# Editing a minibinder against the streptococcal EXLDI protein

The target is the EXLDI protein from Streptococcus, or possibly one domain of it.

Target sequence: MTYEEIKLRLLEDGIRSYKIFQGIKIYSHTVKTEDEQKQISKRVYLTKKQHYVYYERTDPNWYYWNKDRENANFDPSDINENTLFEVANDLESLTKYLGKDIIHRLAEKVKHGEVTEYLDI

Starting binder: GNKLEEEEEVKVVFDPEDAEPDAPQAILNVKRRFKGLTNQDFLQIMAGYLKMIDKGKSSVTVNVGDYTVTLVVKRNSEGKITELKITIKRR

Structure prediction before any mutation:
Amino acid sequence: MTYEEIKLRLLEDGIRSYKIFQGIKIYSHTVKTEDEQKQISKRVYLTKKQHYVYYERTDPNWYYWNKDRENANFDPSDINENTLFEVANDLESLTKYLGKDIIHRLAEKVKHGEVTEYLDI
Amino acid sequence: GNKLEEEEEVKVVFDPEDAEPDAPQAILNVKRRFKGLTNQDFLQIMAGYLKMIDKGKSSVTVNVGDYTVTLVVKRNSEGKITELKITIKRR
């Protein structure tokens, strides 16, 4: 288990900023919105100071937009990116983003971190 | 680049964790700066990129309008994309 420098780009209302910290990624998952037009990427990091970072980005689902490109009045300038960044003292505070089942699995993963997690292949 | 409409080359380096969303965004940013490409041209370039990624390839060339667009990616030892080079040349 080795902490690395994590640099996260935030884009909120067109304003770009960066958050930098020492951390380990413990969760990453991408879901599509119900209409499949966007994808939401969700990540959780364990920081060196033993806090948790939730990072979420919403990006266009380019497979959707390229499939329908001839049939839509599509303007790529109208596509919005958005990010969400929250630092929490405990994983339970992130249940609102990920649900109880995922948070429970992450809590077990962190509890056993030196044994189970870091075959990063 | 501030080259005129005939040629542009852009190289973007990514954190491997962010490359999946950031590489498409880099293509969109080039389209926004390069006024010779239409929205349909952009979508065709993106389709080429996505097909390249799906097939595990590292380069693709797309002809759009009066231009040839070449996309080349580099990957790290884990296979994650770390760099995208976008070259636009007049045909």
């Amino acid at each position: 288990m080795t902490y690395e420098e994590i640099k996260l780009r935030l884009l909120e209302d067109g304003i770009r900023s960066y958050k930098i910290f020492q951390g380990i990624k413990i969760y990453s998952h991408t879901v599509k919105t119900e209409d499949e037009q966007k994808q939401i990427s969700k990540r959780v990091y364990l920081t060196k100071k033993q806090h948790y970072v939730y990072y979420e980005r919403t990006d266009p689902n380019w497979y959707y937009w390229n499939k329908d490109r001839e049939n839509a009045n599509f303007d790529p300038s109208d596509i919005n990116e958005n990010t969400l960044f929250e630092v929490a003292n405990d994983l339970e505070s992130l249940t609102k983003y990920l649900g109880k089942d995922i948070i429970h699995r992450l809590a077990e993963k962190v509890k056993h971190g030196e044994v189970t997690e870091y075959l990063d292949i | 680049g501030n080259k005129l409409e005939e040629e542009e080359e852009v190289k973007v380096v990514f954190d491997p964790e962010d490359a999946e969303p950031d590489a498409p965004q880099a293509i969109l940013n080039v389209k926004r700066r390069f006024k010779g490409l239409t929205n349909q041209d952009f979508l065709q370039i993106m389709a080429g990129y996505l097909k390249m990624i799906d097939k595990g390839k590292s380069s693709v060339t797309v002809n759009v309008g009066d231009y040839t667009v070449t996309l080349v990616v580099k990957r790290n030892s884990e296979g994650k994309i770390t760099e995208l080079k976008i070259t636009i040349k007049r045909r």

All structures and binding effects here are predicted by computation, and none was measured experimentally.

## Contacts along both binder helices

Q: What do the binder edits E17T and F42W do together?

A: Predicted binding is greatly reduced against the baseline, the starting binder. E17 in helix 1 forms a salt bridge with target K25, and F42 in helix 2 rests against target W62 and P76. The mutant cannot be placed reliably, so the lost charge and the larger ring are both suspects.

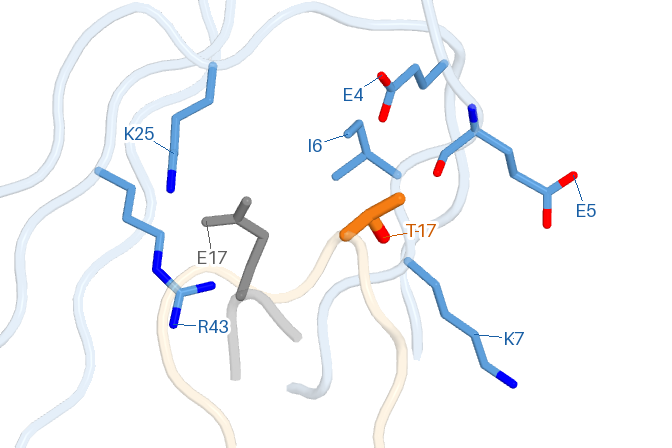
E17T near target K7, K25 and R43, with the mutant overlaid on the baseline pose (old side chain gray, new one orange, target blue). Dashes in these pictures mark polar contacts in a single prediction; the text counts only contacts that most of the models share.

Q: How does R32L with L43I compare?

A: Predicted binding is essentially unchanged, and the baseline stays. In helix 1, L32 loses the arginine's hydrogen bond to the backbone of target P76. In helix 2, I43 trades contact with target R69 and F74 for a backbone hydrogen bond to N66. These changes may be minor or may cancel.

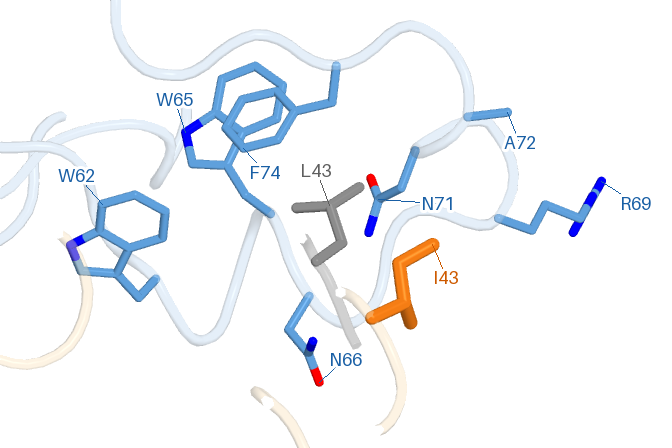
L43I beside target N66, R69 and F74.

Q: What follows from E20F in helix 1?

A: The modelled interface is about as good as before, and the edit is not kept. E20 only grazes target Q39, whereas the ring lies against Q39 and Y63. Binder L43 also gains a backbone hydrogen bond to target N66. Extra contact evidently need not bring a benefit.

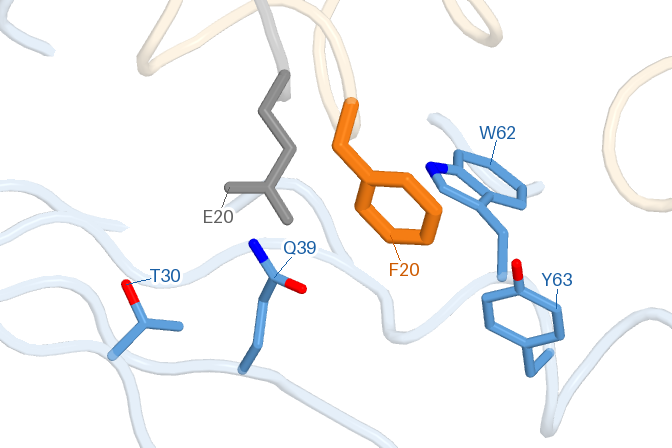
E20F with target Q39 and Y63.

Q: And P21L combined with M46W?

A: This mutant is expected to be a weaker binder. In helix 1, L21 extends the proline's contact with target D59 to Q39 and R57. In helix 2, W46 reaches target N66 as well as W62. However, binder F42 leaves target P76 and binder D54 leaves target Y63, so one or both larger side chains may disturb the fit.

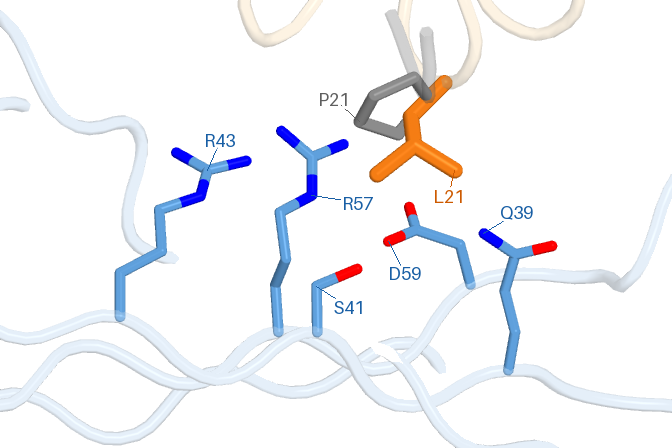
P21L among target Q39, R57 and D59.

## Helix 2 near target Y63

Q: What happens with L50P?

A: The modelled interface deteriorates. L50 sits against target Y63 and N66, while proline makes no lasting contact. Binder M46 also loses target W62, and binder D54 loses target Y63. Proline lacks the amide hydrogen used in helical hydrogen bonding, so it probably distorts helix 2.

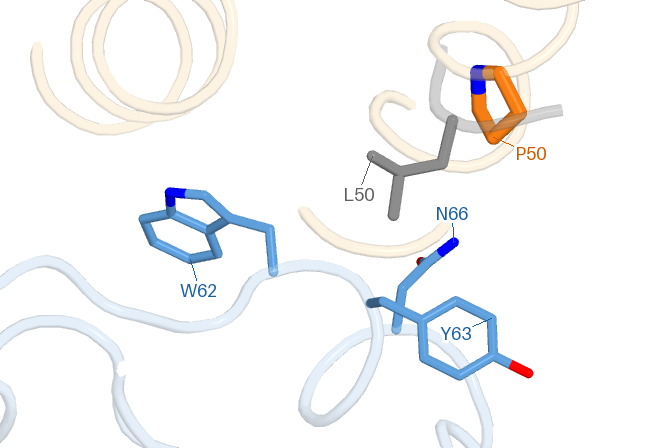
L50P beside target W62, Y63 and N66.

Q: How do E17N and D54E fare as a pair?

A: Predicted binding is sharply reduced. Asparagine removes the charge that pairs with target K25, and glutamate lengthens the side chain that hydrogen-bonds to target Y63. No trustworthy pose emerges, and the effects of the edits cannot be separated.

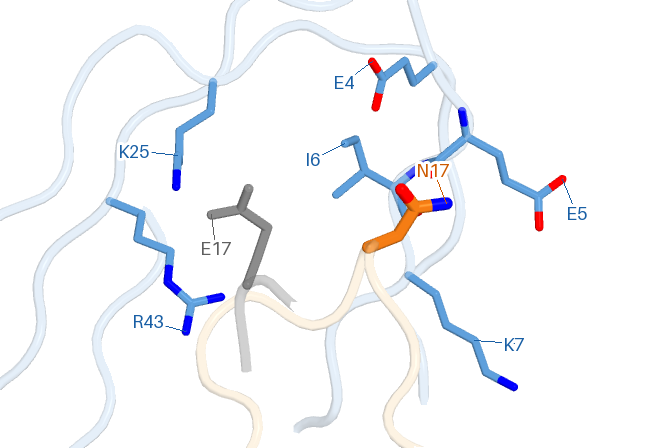
E17N near target K7, K25 and R43, with the mutant superimposed on the baseline pose.

Q: What if D54E is paired with P24R?

A: A weaker binder is expected. R24 in helix 1 still meets target W62, as the proline does, but E54 has no stable contact with Y63. Either edit could be responsible. The loss is smaller than with E17N, which hints that position 17 contributes to that earlier result.

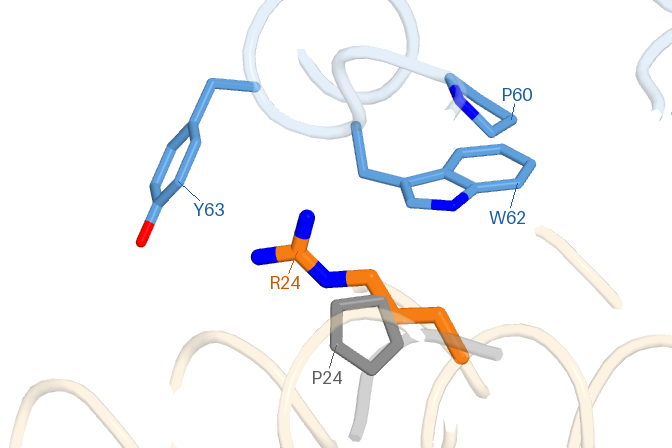
P24R near target P60, W62 and Y63.

## Charged and polar contacts

Q: What is the effect of D22F in helix 1?

A: Predicted binding is reduced. D22 forms salt bridges with R9 and R57 on the target's strands. Phenylalanine lies against the same arginines, but a neutral ring apparently cannot replace the charge pairing, even though binder L43 gains a backbone hydrogen bond to target N66.

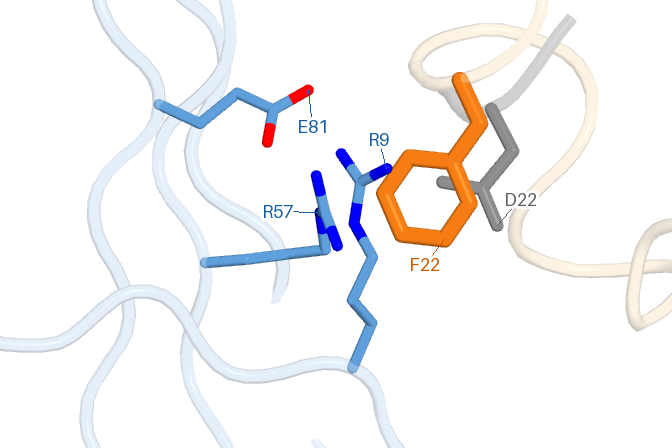
D22F with target R9 and R57.

Q: Where does D54V leave the design?

A: Predicted binding is about the same, and the baseline stays. Valine cannot make the aspartate's hydrogen bond and only brushes target Y63. That bond therefore seems dispensable, and its loss alone is unlikely to explain the earlier setbacks.

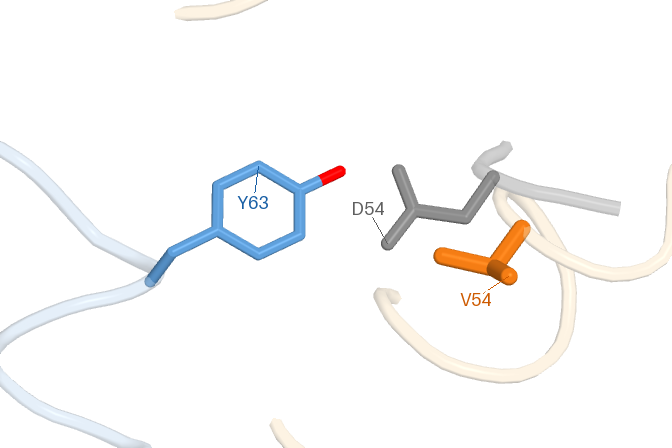
D54V next to target Y63.

Q: What does A47K do in helix 2?

A: It leaves predicted binding effectively unchanged and is not kept. The backbone of A47 hydrogen-bonds to target N66, while K47 has only slight contact there, and binder L43 loses target R69. The position appears to tolerate a long, flexible side chain.

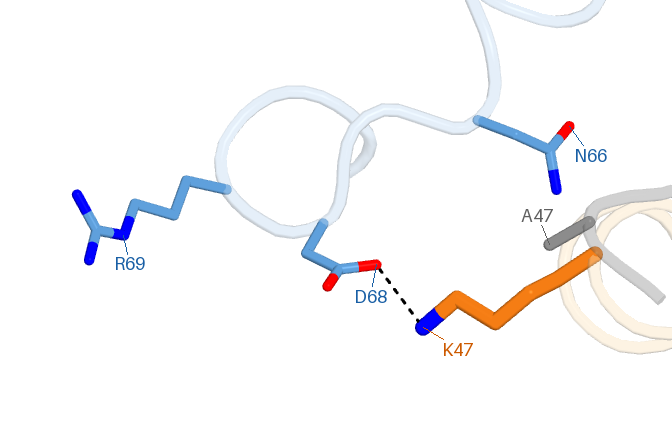
A47K near target N66, D68 and R69.

Q: What about D18E with P21S, both in helix 1?

A: The modelled interface holds roughly level, so the baseline stands. E18 keeps the salt bridge to target R43 and adds one to R57. S21 touches target R57 and hydrogen-bonds to D59, although binder E17 fits less closely against target K25. Keeping an acid at 18 and a small residue at 21 plausibly suits this charged surface.

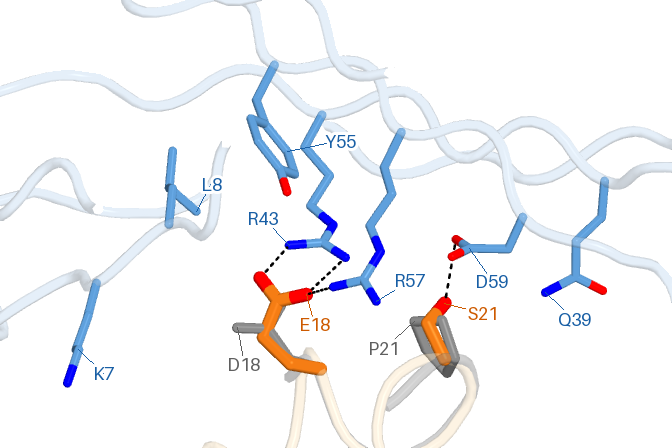
D18E and P21S with target R43, R57 and D59.

## Around target D59, W62 and N66

Q: What comes of E8M together with A47G?

A: Predicted binding is improved, and this mutant becomes the baseline. Position 8, in the binder's first strand, has no persistent target contact before or after. G47 lightly touches target N66 and R69 in place of the alanine's backbone hydrogen bond, and binder E20 gains a hydrogen bond to target Q39. These contacts do not clearly explain the gain, and neither edit can be credited alone.

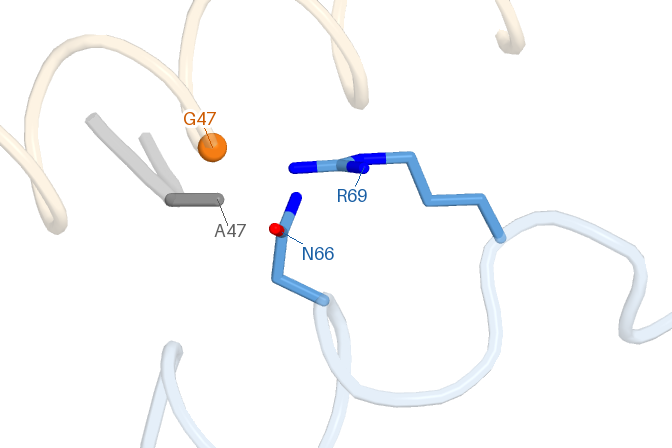
A47G beside target N66 and R69.

Q: How does L28F in helix 1 perform?

A: It is expected to give a stronger binder and joins E8M and A47G in the baseline. The leucine touches only target P76 in the preceding baseline, whereas phenylalanine spans W62, D75 and P76. A broad ring probably covers the tryptophan and proline surfaces better. Nearby, binder N39 moves from target P76 to A72 and N73, and binder F42 leaves target W62.

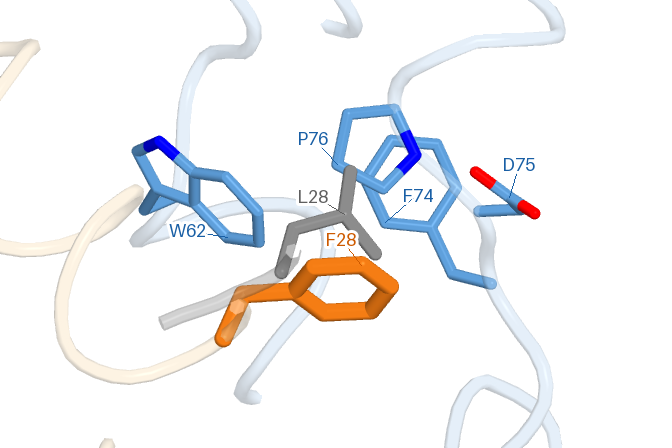
L28F among target W62, D75 and P76.

Q: What does P21F do to this baseline?

A: The modelled interface deteriorates. Proline contacts only target D59, while the ring also reaches Q39, S41 and R57. Other contacts rearrange: binder F42 regains target W62, but binder E20 loses its hydrogen bond to target Q39. A bulky hydrophobic group seems ill suited to this polar patch.

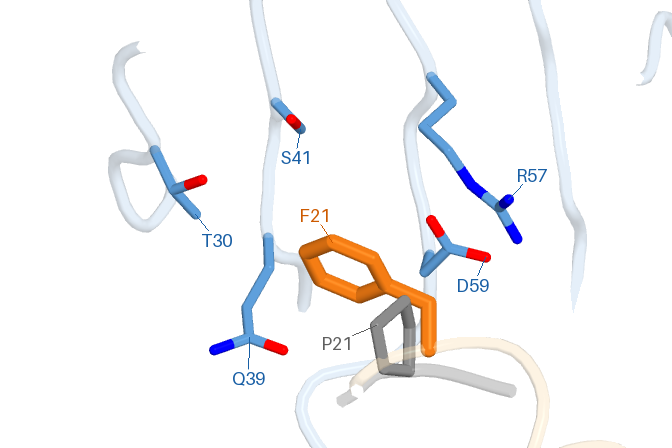
P21F with target Q39, S41, R57 and D59.

Q: And L50F in helix 2?

A: The mutant is expected to be a much weaker binder. Both side chains contact target W62, Y63 and N66. Binder Q25 and F42 gain contact with target W62, while binder D54 no longer lies against Y63. The ring may be the wrong shape, but the contacts do not account for so large a loss.

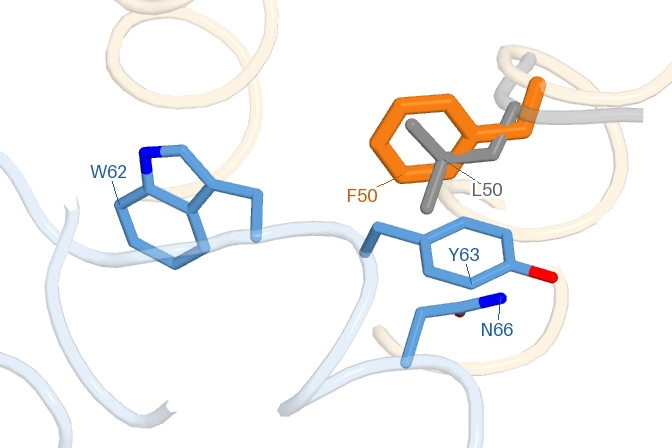
L50F beside target W62, Y63 and N66.

## Helix 1 and the target's strands

Q: What results from E17Q with Q25L?

A: Predicted binding is greatly reduced. Baseline E17 forms salt bridges with target K25 and R43 and a hydrogen bond with Y45. Q17 hydrogen-bonds to R43 and Y45 but has no charge to pair. Binder Q25 rests on target P76, which L25 only skims, and binder F28 loses target W62. The missing charge is a likely cause, though Q25L may contribute.

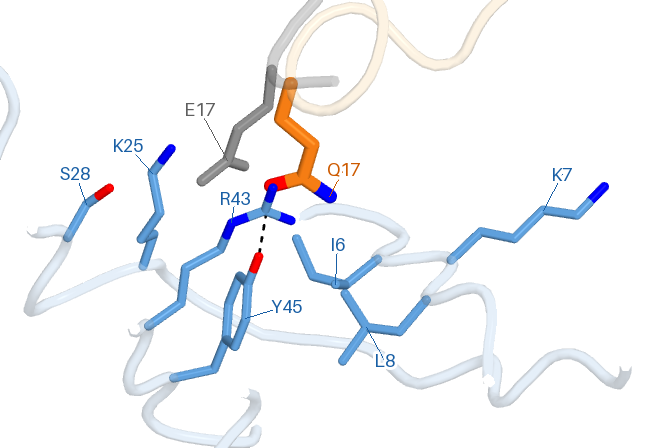
E17Q with target K25, R43 and Y45.

Q: How does P21Y turn out?

A: The modelled interface deteriorates severely. Tyrosine adds target Q39 to the proline's contact with D59, but the binder moves on the target. Binder E20 loses its hydrogen bond to target Q39, and binder R32 comes near the similarly charged target R16. Since serine is tolerated alongside D18E, bulk seems the likelier problem than the loss of proline.

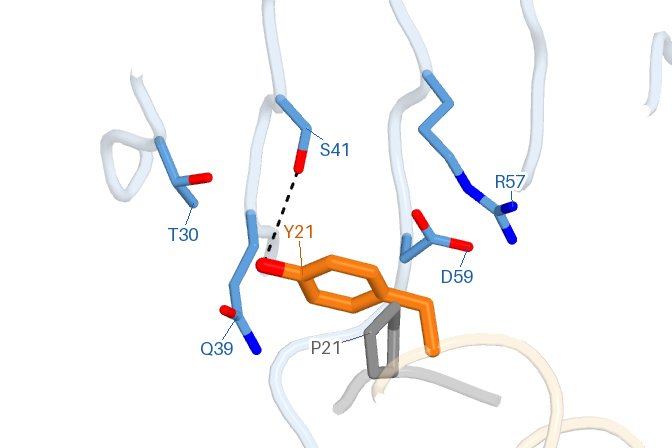
P21Y near target Q39, R57 and D59.

Q: What is the outcome of E17K?

A: A weaker binder is predicted. Lysine keeps none of the glutamate's contacts with target K25, R43 and Y45. The binder settles differently, with its N39 leaving target A72 and N73. A positive side chain is presumably repelled by this basic patch.

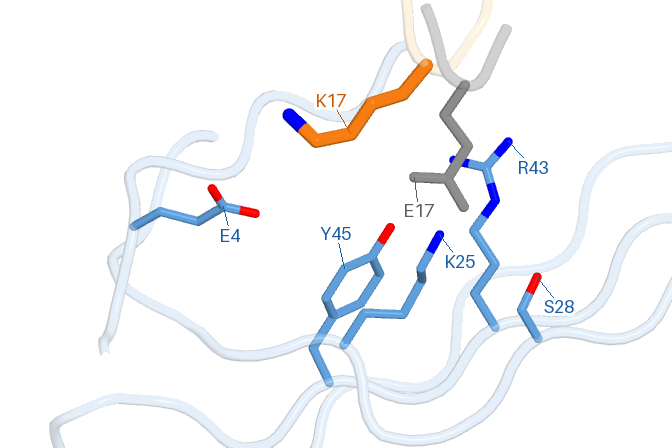
E17K with target K25, R43 and Y45.

Q: What does E17P change?

A: Predicted binding is strongly reduced. Proline likewise loses the contacts with target K25, R43 and Y45, and a new contact between binder P16 and target K7 does not compensate. Every mutant that replaces E17 fares worse, which points to its negative charge as important.

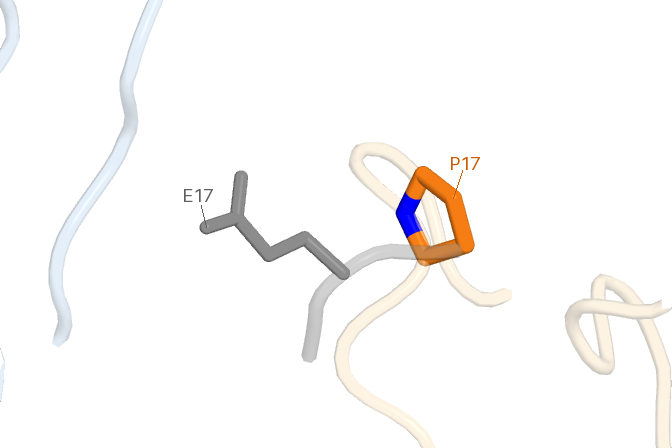
E17P, with the baseline binder overlaid on the mutant's pose and no target residue near enough to draw.

## The interface as a whole

The best design carries E8M, L28F and A47G. It is expected to be a much stronger binder than the starting design, and its interface is modelled with confidence.

Final binder: GNKLEEEMEVKVVFDPEDAEPDAPQAIFNVKRRFKGLTNQDFLQIMGGYLKMIDKGKSSVTVNVGDYTVTLVVKRNSEGKITELKITIKRR

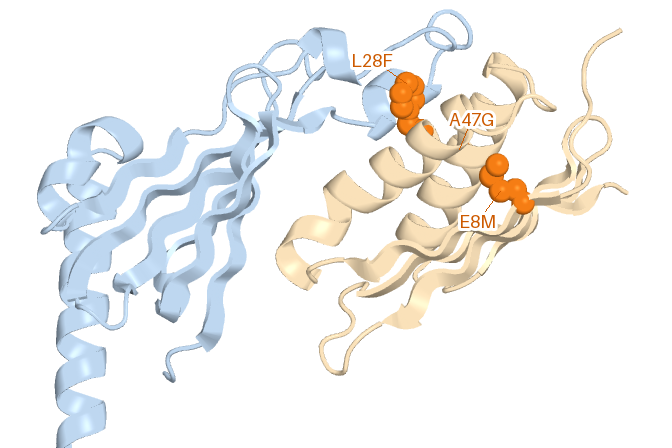
The final complex, with the target pale blue, the binder pale orange and the changed side chains as orange spheres.

The predictions favor acidic binder residues facing the target's basic strands: E17 against K25 and R43, D22 against R9 and R57, and aspartate or glutamate at 18. Binder position 21, beside target D59, does best with a small residue such as proline or serine.

On the neighboring surface, they favor phenylalanine at binder position 28 against target W62 and P76, and leucine at 50 against W62, Y63 and N66. Glycine at 47 is favored together with M8, though their separate effects are unknown. Binder positions 20 and 54 appear more tolerant.

The predictions argue against removing the charge at 17 or 22, putting an aromatic ring at 21, or placing proline or phenylalanine at 50.